A helical protein surface that mixes small hydrocarbon side chains with tyrosines and charged groups poses a twofold chemical problem: a binder must cover the nonpolar patches closely without leaving nearby polar groups stripped of water and partners. The surface here belongs to a tetratricopeptide repeat protein from Glaesserella parasuis, possibly one domain of it, and the binder is a 117-residue nanobody.

Target sequence: QDYHQAVKWYQKAAEQGRAEAQYNLGLMYDNGQGVNQDYHQAAKWYQKAAEQGHAKAQVNLGVMYDKGQGVNQDYHQAVKWYQKAAEQG

Starting nanobody: QVQLVESGGGLVQSGDSLRLSCTASGRISNFAGMGWYRQAPGKRRELVADILSSGYTNYADSVKGRFTISRDNTKDTVYLQMNSLKPEDTAVYYCNAINSNGGAAYWGKGTQVTVSS

Modelled complex:
Amino acid sequence: QDYHQAVKWYQKAAEQGRAEAQYNLGLMYDNGQGVNQDYHQAAKWYQKAAEQGHAKAQVNLGVMYDKGQGVNQDYHQAVKWYQKAAEQG
Amino acid sequence: QVQLVESGGGLVQSGDSLRLSCTASGRISNFAGMGWYRQAPGKRRELVADILSSGYTNYADSVKGRFTISRDNTKDTVYLQMNSLKPEDTAVYYCNAINSNGGAAYWGKGTQVTVSS
């Protein structure tokens, strides 16, 4: 697997506003795949996808607020994003 | 695949209490959160209460001070203790779980709570 190449392609698509790419780029920063792990960058990209209604990004952003990863811990934000994801299911 | 089964609903009088239970077919410790929603006739489904894996609880303003959510991981069950019930609490109550892996939400079939004046 070539995670570095995948990050390059997700970066281009994410910058074009594609929610699935924003979610995947967030995931790569979250896990340190193809880039050094960076929770701030993960939260930023999850946020963009979540605002577009991407349910998995909404859950992952909720988890980041729940645990204070890349953002200051905030249970109100966590439940807000979990609720948005639940409403789509 | 996870199934959520609600129980404890029924017909009660204003001022009574009820306790709802929601038992999962899998381990509830694997969920990011679990909670209760309700839907009254002609209304949108609304959040009642939820409890995160951390133990943090969140309540709708309309039920604060009257309802308490809790969970028992050993029984894979989430409870909603509903005190001081009002006719406005009449609704179908749905259990909900958020799977932190995969983003899927699970819903129970609902249990009817009817509060007569």
């Amino acid at each position: 697997q070539d995670y570095h190449q995948a990050v390059k392609w997700y970066q281009k698509a994410a910058e074009q506003g594609r929610a699935e790419a924003q979610y995947n780029l967030g995931l790569m920063y979250d896990n340190g795949q193809g880039v050094n792990q960076d929770y701030h960058q993960a939260a930023k990209w999850y946020q963009k996808a979540a605002e577009q209604g991407h349910a998995k990004a909404q859950v992952n952003l909720g988890v980041m607020y729940d645990k204070g990863q890349g953002v200051n811990q905030d249970y109100h934000q966590a439940v807000k994003w979990y609720q948005k994801a639940a409403e789509q299911g | 695949q996870v199934q959520l089964v609600e129980s404890g609903g029924g017909l009660v009088q204003s001022g009574d209490s009820l306790r709802l239970s929601c038992t999962a077919s899998g381990r509830i410790s694997n969920f990011a959160g679990m909670g209760w929603y309700r839907q009254a006739p002609g209304k949108r489904r609304e959040l009642v209460a939820d409890i995160l894996s951390s133990g943090y609880t969140n309540y709708a303003d309309s039920v604060k001070g009257r309802f308490t959510i809790s969970r028992d991981n050993t029984k894979d069950t989430v409870y909603l203790q509903m005190n001081s019930l009002k006719p406005e609490d009449t609704a179908v109550y749905y259990c909900n779980a958020i799977n932190s892996n995969g983003g899927a939400a699970y819903w129970g079939k609902g249990t009817q709570v009817t509060v007569s004046s």

Numbering runs sequentially along each chain and follows no antibody scheme. All structures are computed, and every effect on binding is a judgement drawn from a predicted interface, not a measurement. Each design is built on the current lead and compared with it, beginning with the starting nanobody.

The first design, S54K/Y56I, alters the binder's CDR2 loop. S54 hydrogen-bonds to target D66 and rests against target Y75, while Y56 lies on target Y75 and V79 and hydrogen-bonds to H76. The pair is predicted to weaken binding. No reliable bound arrangement emerges, and this design alone cannot apportion the loss between the two substitutions.

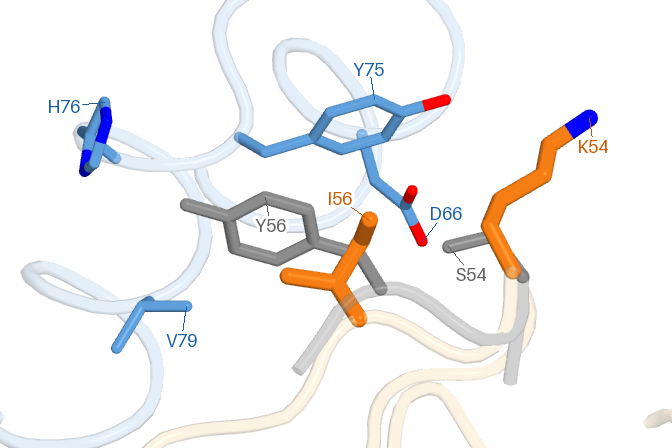
S54K/Y56I near target D66, Y75, H76 and V79, with old side chains gray, new ones orange and target residues blue, as in all the close-ups. Dashes in these pictures mark polar contacts in a single prediction; the text goes by what most predictions agree on, which may be fewer bonds.

L52P, also in CDR2, replaces a leucine that contacts target V79 and Y82. The modelled interaction gets weaker, and the binder's placement becomes uncertain. Proline has less reach than leucine and restricts the backbone, either of which could spoil the fit to this nonpolar patch.

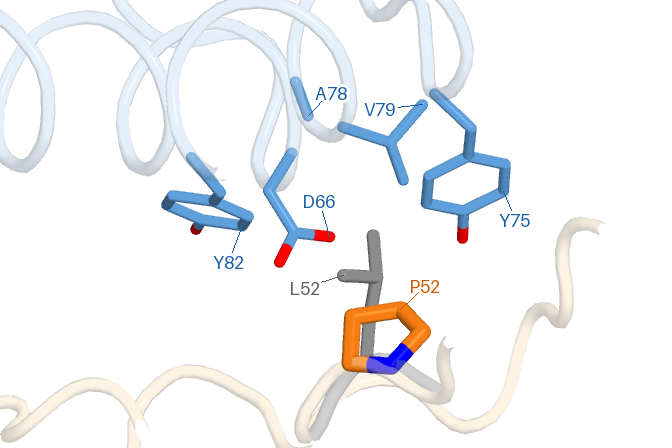
L52P laid onto the lead's pose, beside target D66, Y75, A78, V79 and Y82.

Y56R puts arginine in place of the ring that meets target Y75, H76 and V79. This design is expected to be a weaker binder, and its contacts cannot be assigned with confidence. A flexible, charged side chain is probably a poor stand-in for a flat aromatic face against tyrosine and valine.

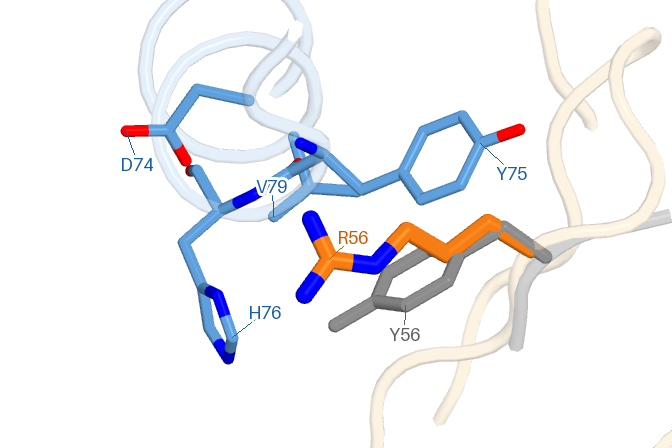
Y56R laid onto the lead's pose, beside target D74, Y75, H76 and V79.

S54N exchanges the serine next to target D66 and Y75 for a larger polar residue. The substitution is predicted to be deleterious, with no dependable docking geometry. Asparagine can also donate a hydrogen bond, so polarity alone seems insufficient and size may matter.

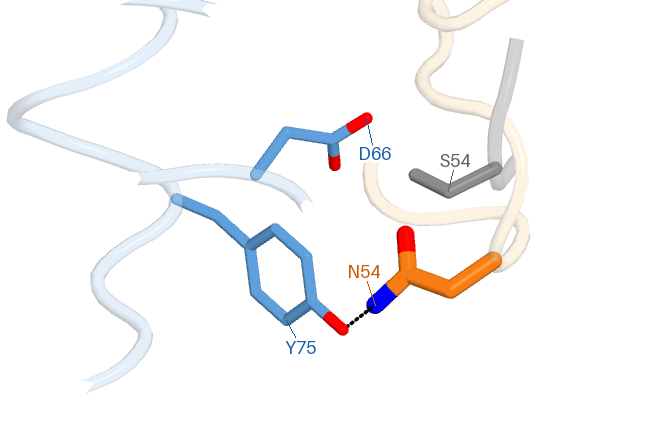
S54N with target D66 and Y75.

Y56G removes the whole side chain that lies against target Y75 and V79 and bonds to H76. It underperforms in silico, and the complex is poorly defined. Glycine presumably leaves that surface uncovered and may also loosen the loop.

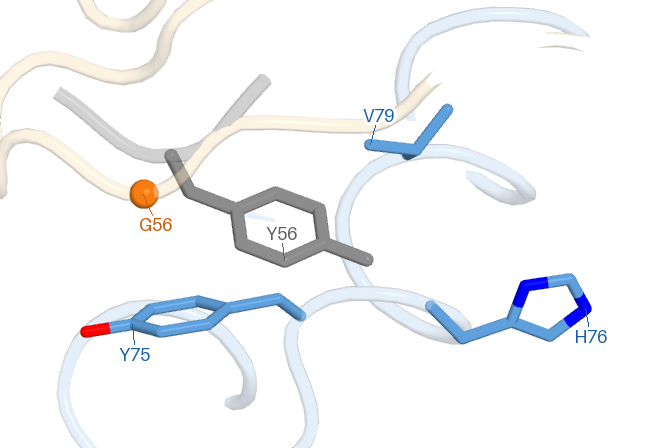
Y56G with target Y75, H76 and V79.

In CDR1, A32L enlarges an alanine that touches target Y82. The change is predicted to be roughly neutral, and the lead stays as it is. The variant has no trustworthy pose, so it is unclear whether the extra hydrocarbon reaches the target.

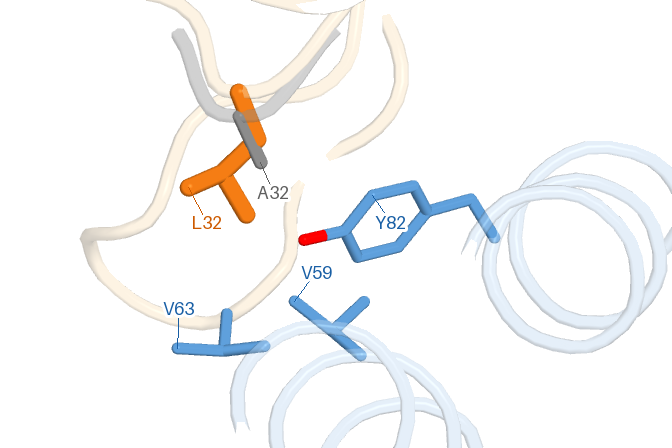
A32L with target V59, V63 and Y82.

L52Y introduces an aromatic ring where leucine meets target V79 and Y82. Binding is predicted to weaken, and the model settles on no clear arrangement. Since proline also fares worse, the position may need leucine's particular shape, and not simply a largely nonpolar residue.

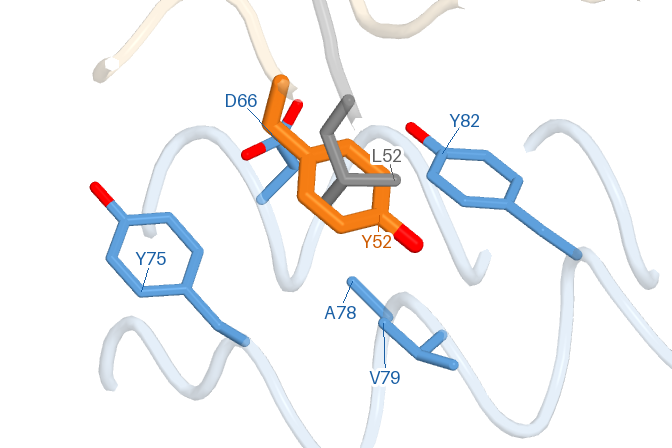
L52Y with target D66, Y75, A78, V79 and Y82.

S54R places a long cation where serine bonds to target D66 and touches Y75. The modelled interaction gets weaker. A salt bridge to D66 is chemically conceivable, but no reliable pose supports one. Arginine may be too bulky here, and target K67 puts a like charge in the vicinity.

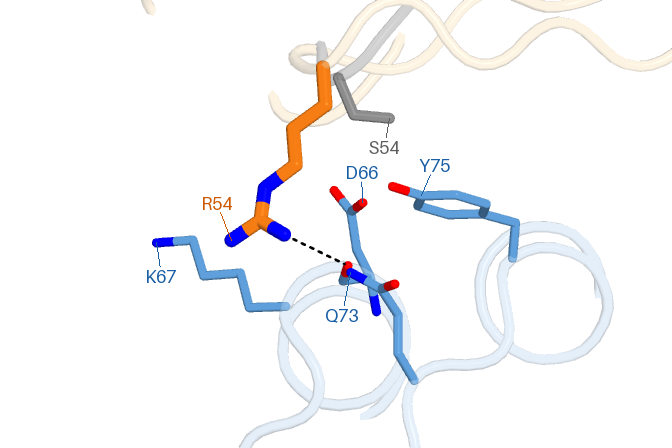
S54R with target D66, K67, Q73 and Y75.

Y56E substitutes a carboxylate for the tyrosine beside target Y75, H76 and V79. The design underperforms in silico and its binding mode is unresolved. With both charges now disfavored, loss of the ring is a likelier explanation than the sign of the charge.

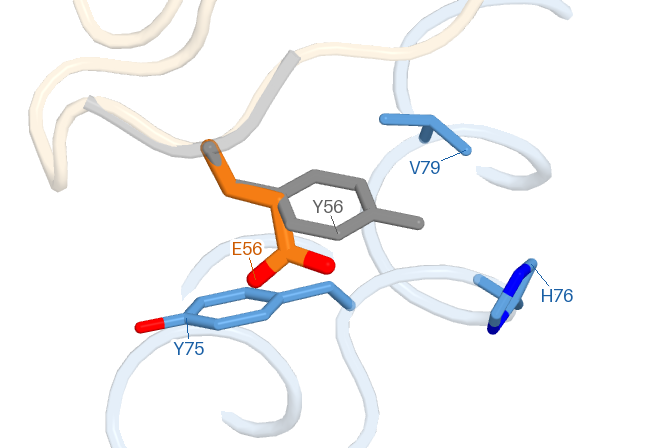
Y56E laid onto the lead's pose, beside target Y75, H76 and V79.

S54V trades the hydroxyl near target D66 and Y75 for a branched nonpolar group. A weaker binder is expected, again without a well-defined complex. Every replacement tried here is larger than serine, whatever its polarity, which suggests limited room or a loop shape that suits serine.

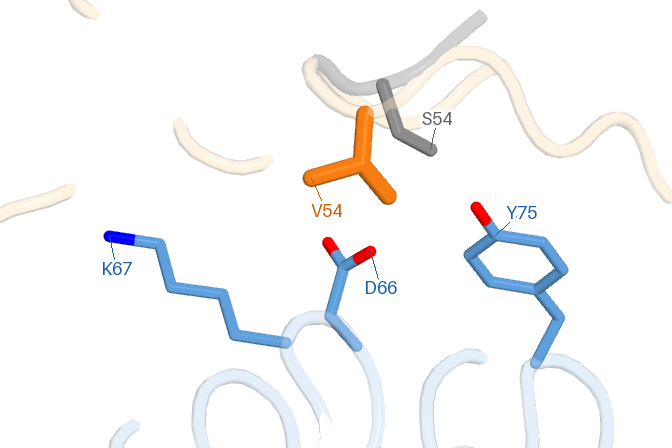
S54V laid onto the lead's pose, beside target D66, K67 and Y75.

In CDR3, S100R changes a serine that only grazes target V59, N60 and V63. It is predicted to be about neutral and is not carried forward. The arginine ends up near target K67, a like charge, and apparently offers no net gain at this edge of the interface.

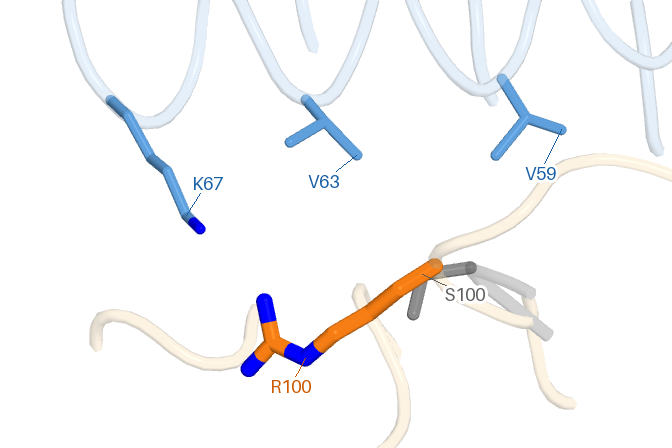
S100R with target V59, V63 and K67.

N96A shortens a CDR3 asparagine in marginal contact with target A86. The substitution is predicted to weaken binding, and the nanobody's position is left in doubt. So faint a contact does not explain the loss; the side chain may help to fill space or support the loop.

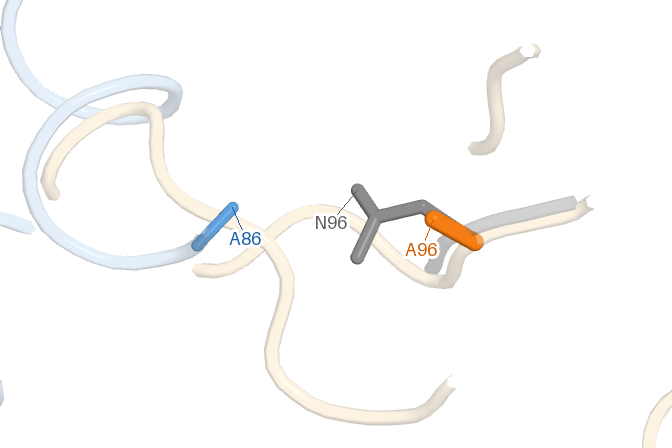
N96A laid onto the lead's pose, beside target A86.

L52T puts a shorter, partly polar residue in place of the leucine on target V79 and Y82. It is predicted to be deleterious and yields no credible pose. Threonine probably covers the patch less well, consistent with the preference for leucine's shape suggested by proline and tyrosine.

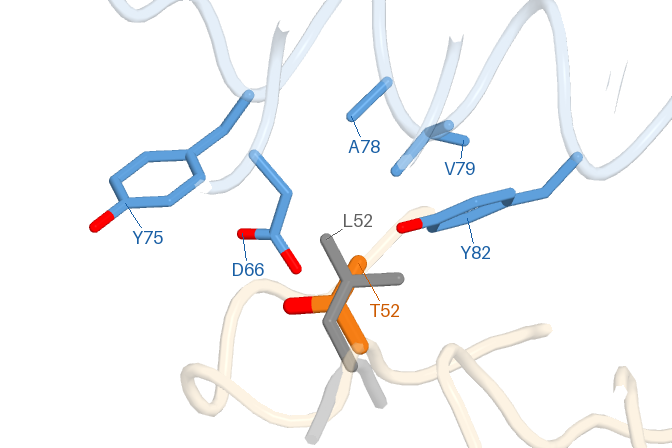
L52T with target D66, Y75, A78, V79 and Y82.

N96L replaces the asparagine that brushes target A86 with a nonpolar residue of similar size. The modelled interaction is essentially unchanged, so the lead is retained. L96 now sits against A86, and binder L52 gains contact with target Y75, without evident benefit. Given the result with alanine, volume may count for more than polarity at position 96.

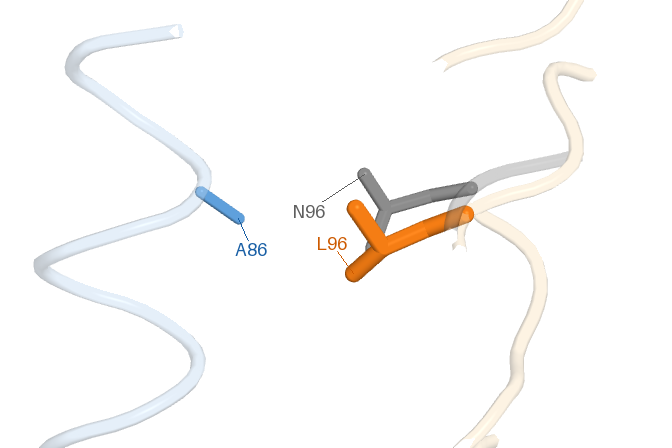
N96L with target A86.

Y56I, this time alone, swaps the ring on target Y75, H76 and V79 for a branched aliphatic group. The design is expected to be a weaker binder, and its placement is unreliable. Hydrophobicity alone therefore seems unable to replace tyrosine. This substitution could account for the loss with S54K/Y56I, leaving the effect of S54K unknown.

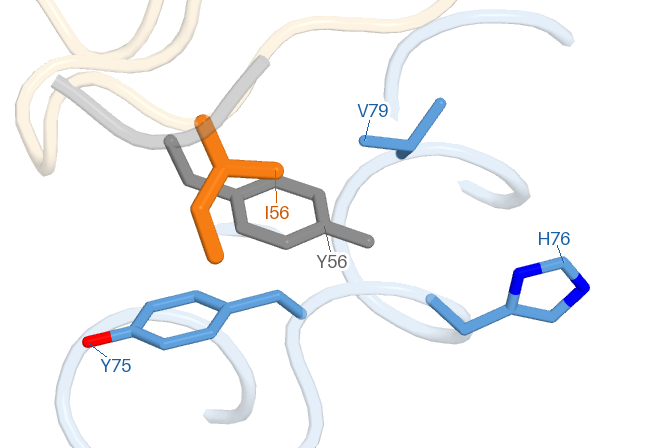
Y56I with target Y75, H76 and V79.

G103A adds a methyl group to a CDR3 glycine that lightly touches target K56 and V59. It is predicted to strengthen binding and becomes the current lead. A103 itself makes no persistent target contact, but the binder's framework residue W107 gains a hydrogen bond to the backbone of target A86. The benefit is probably indirect, perhaps because alanine narrows the conformations open to CDR3.

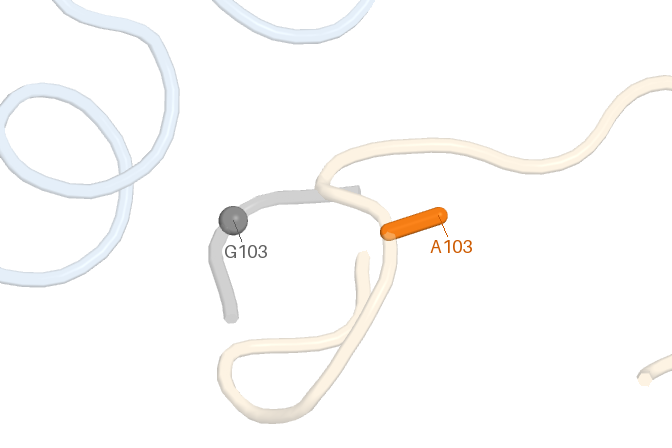
G103A with the old binder laid onto the new pose and no target residue close enough to draw.

A32P, made on the G103A lead, replaces the CDR1 alanine that touches target Y82. The design outperforms the lead in silico and takes its place. P32 contacts both target V63 and Y82, while binder S54 loses its hydrogen bond to target D66, which thus appears dispensable. Because the larger leucine brings no gain, proline's compact ring or its restraint of the backbone is a likelier cause than added hydrocarbon.

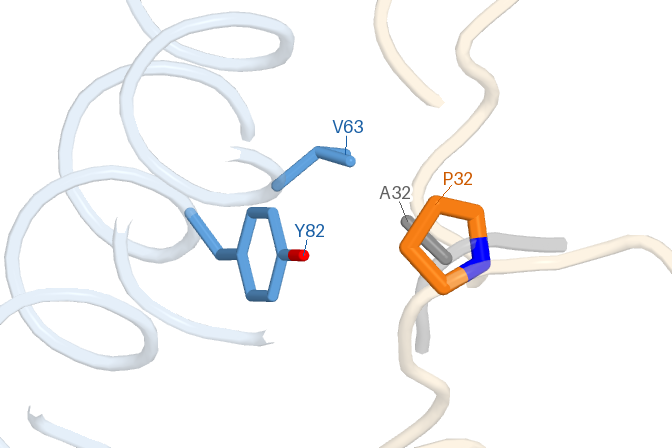
A32P with target V63 and Y82.

G33Y/G102V is added to the A32P/G103A lead. G33 in CDR1 has no stable target contact, and G102 in CDR3 just reaches target K56. The modelled interaction gets much stronger, and both substitutions are kept. Y33 lies against target Y82 and Q83, whereas V102 still only skims K56.

The surrounding contacts also shift. Binder D50 gains a hydrogen bond to target Q83, and binder A103 settles against target K56 and V59. Binder P32, L47 and N58 lose their contacts with target V63, Q83 and V79, respectively. The new ring plausibly fills space that glycine leaves empty, but valine could also shape CDR3, and neither substitution is tested alone.

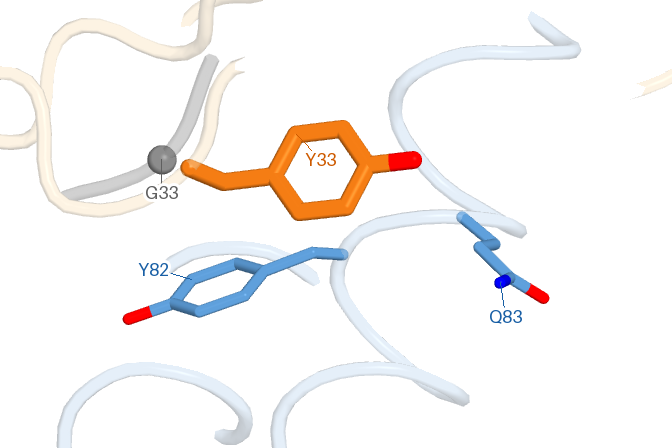
G33Y with target Y82 and Q83.

The best design overall is A32P/G33Y/G102V/G103A. It has a confidently modelled interface and is predicted to bind far more strongly than the starting nanobody.

Final sequence: QVQLVESGGGLVQSGDSLRLSCTASGRISNFPYMGWYRQAPGKRRELVADILSSGYTNYADSVKGRFTISRDNTKDTVYLQMNSLKPEDTAVYYCNAINSNVAAAYWGKGTQVTVSS

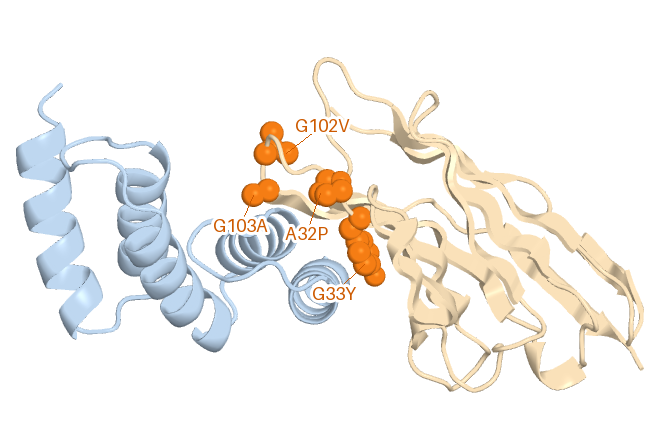
The whole final complex, with the target pale blue, the binder pale orange and side chains that differ from the start as orange spheres.

The predictions favor a binder that covers target Y75, V79 and Y82 with closely fitting nonpolar and aromatic groups. In CDR2, that means leucine at 52, which touches all of them, a small serine at 54 against Y75, and tyrosine at 56 across Y75 and V79. In CDR1, it means proline at 32 against Y82 and, with the caveat that it arrives together with V102, tyrosine at 33 against Y82 and Q83. Binder D50 supplies a polar partner for Q83.

The adjoining target surface takes mainly nonpolar side chains. Binder I98 meets V59 and Y82, A103 meets K56 and V59, and A105 meets A86, while W107 lies against A86 and G89 and hydrogen-bonds to the A86 backbone. The roles of D50, I98, A105 and W107 rest on modelled contacts alone, since none is substituted.

The predictions disfavor proline, threonine or tyrosine at binder position 52, larger residues at 54, loss of the ring at 56 and shrinking 96 to alanine. Leucine at 32 or 96 and arginine at 100 offer no computed advantage. What they favor is keeping the CDR2 side chains intact and replacing selected glycines and alanines in CDR1 and CDR3 with residues that may stiffen the loops or fill unused space.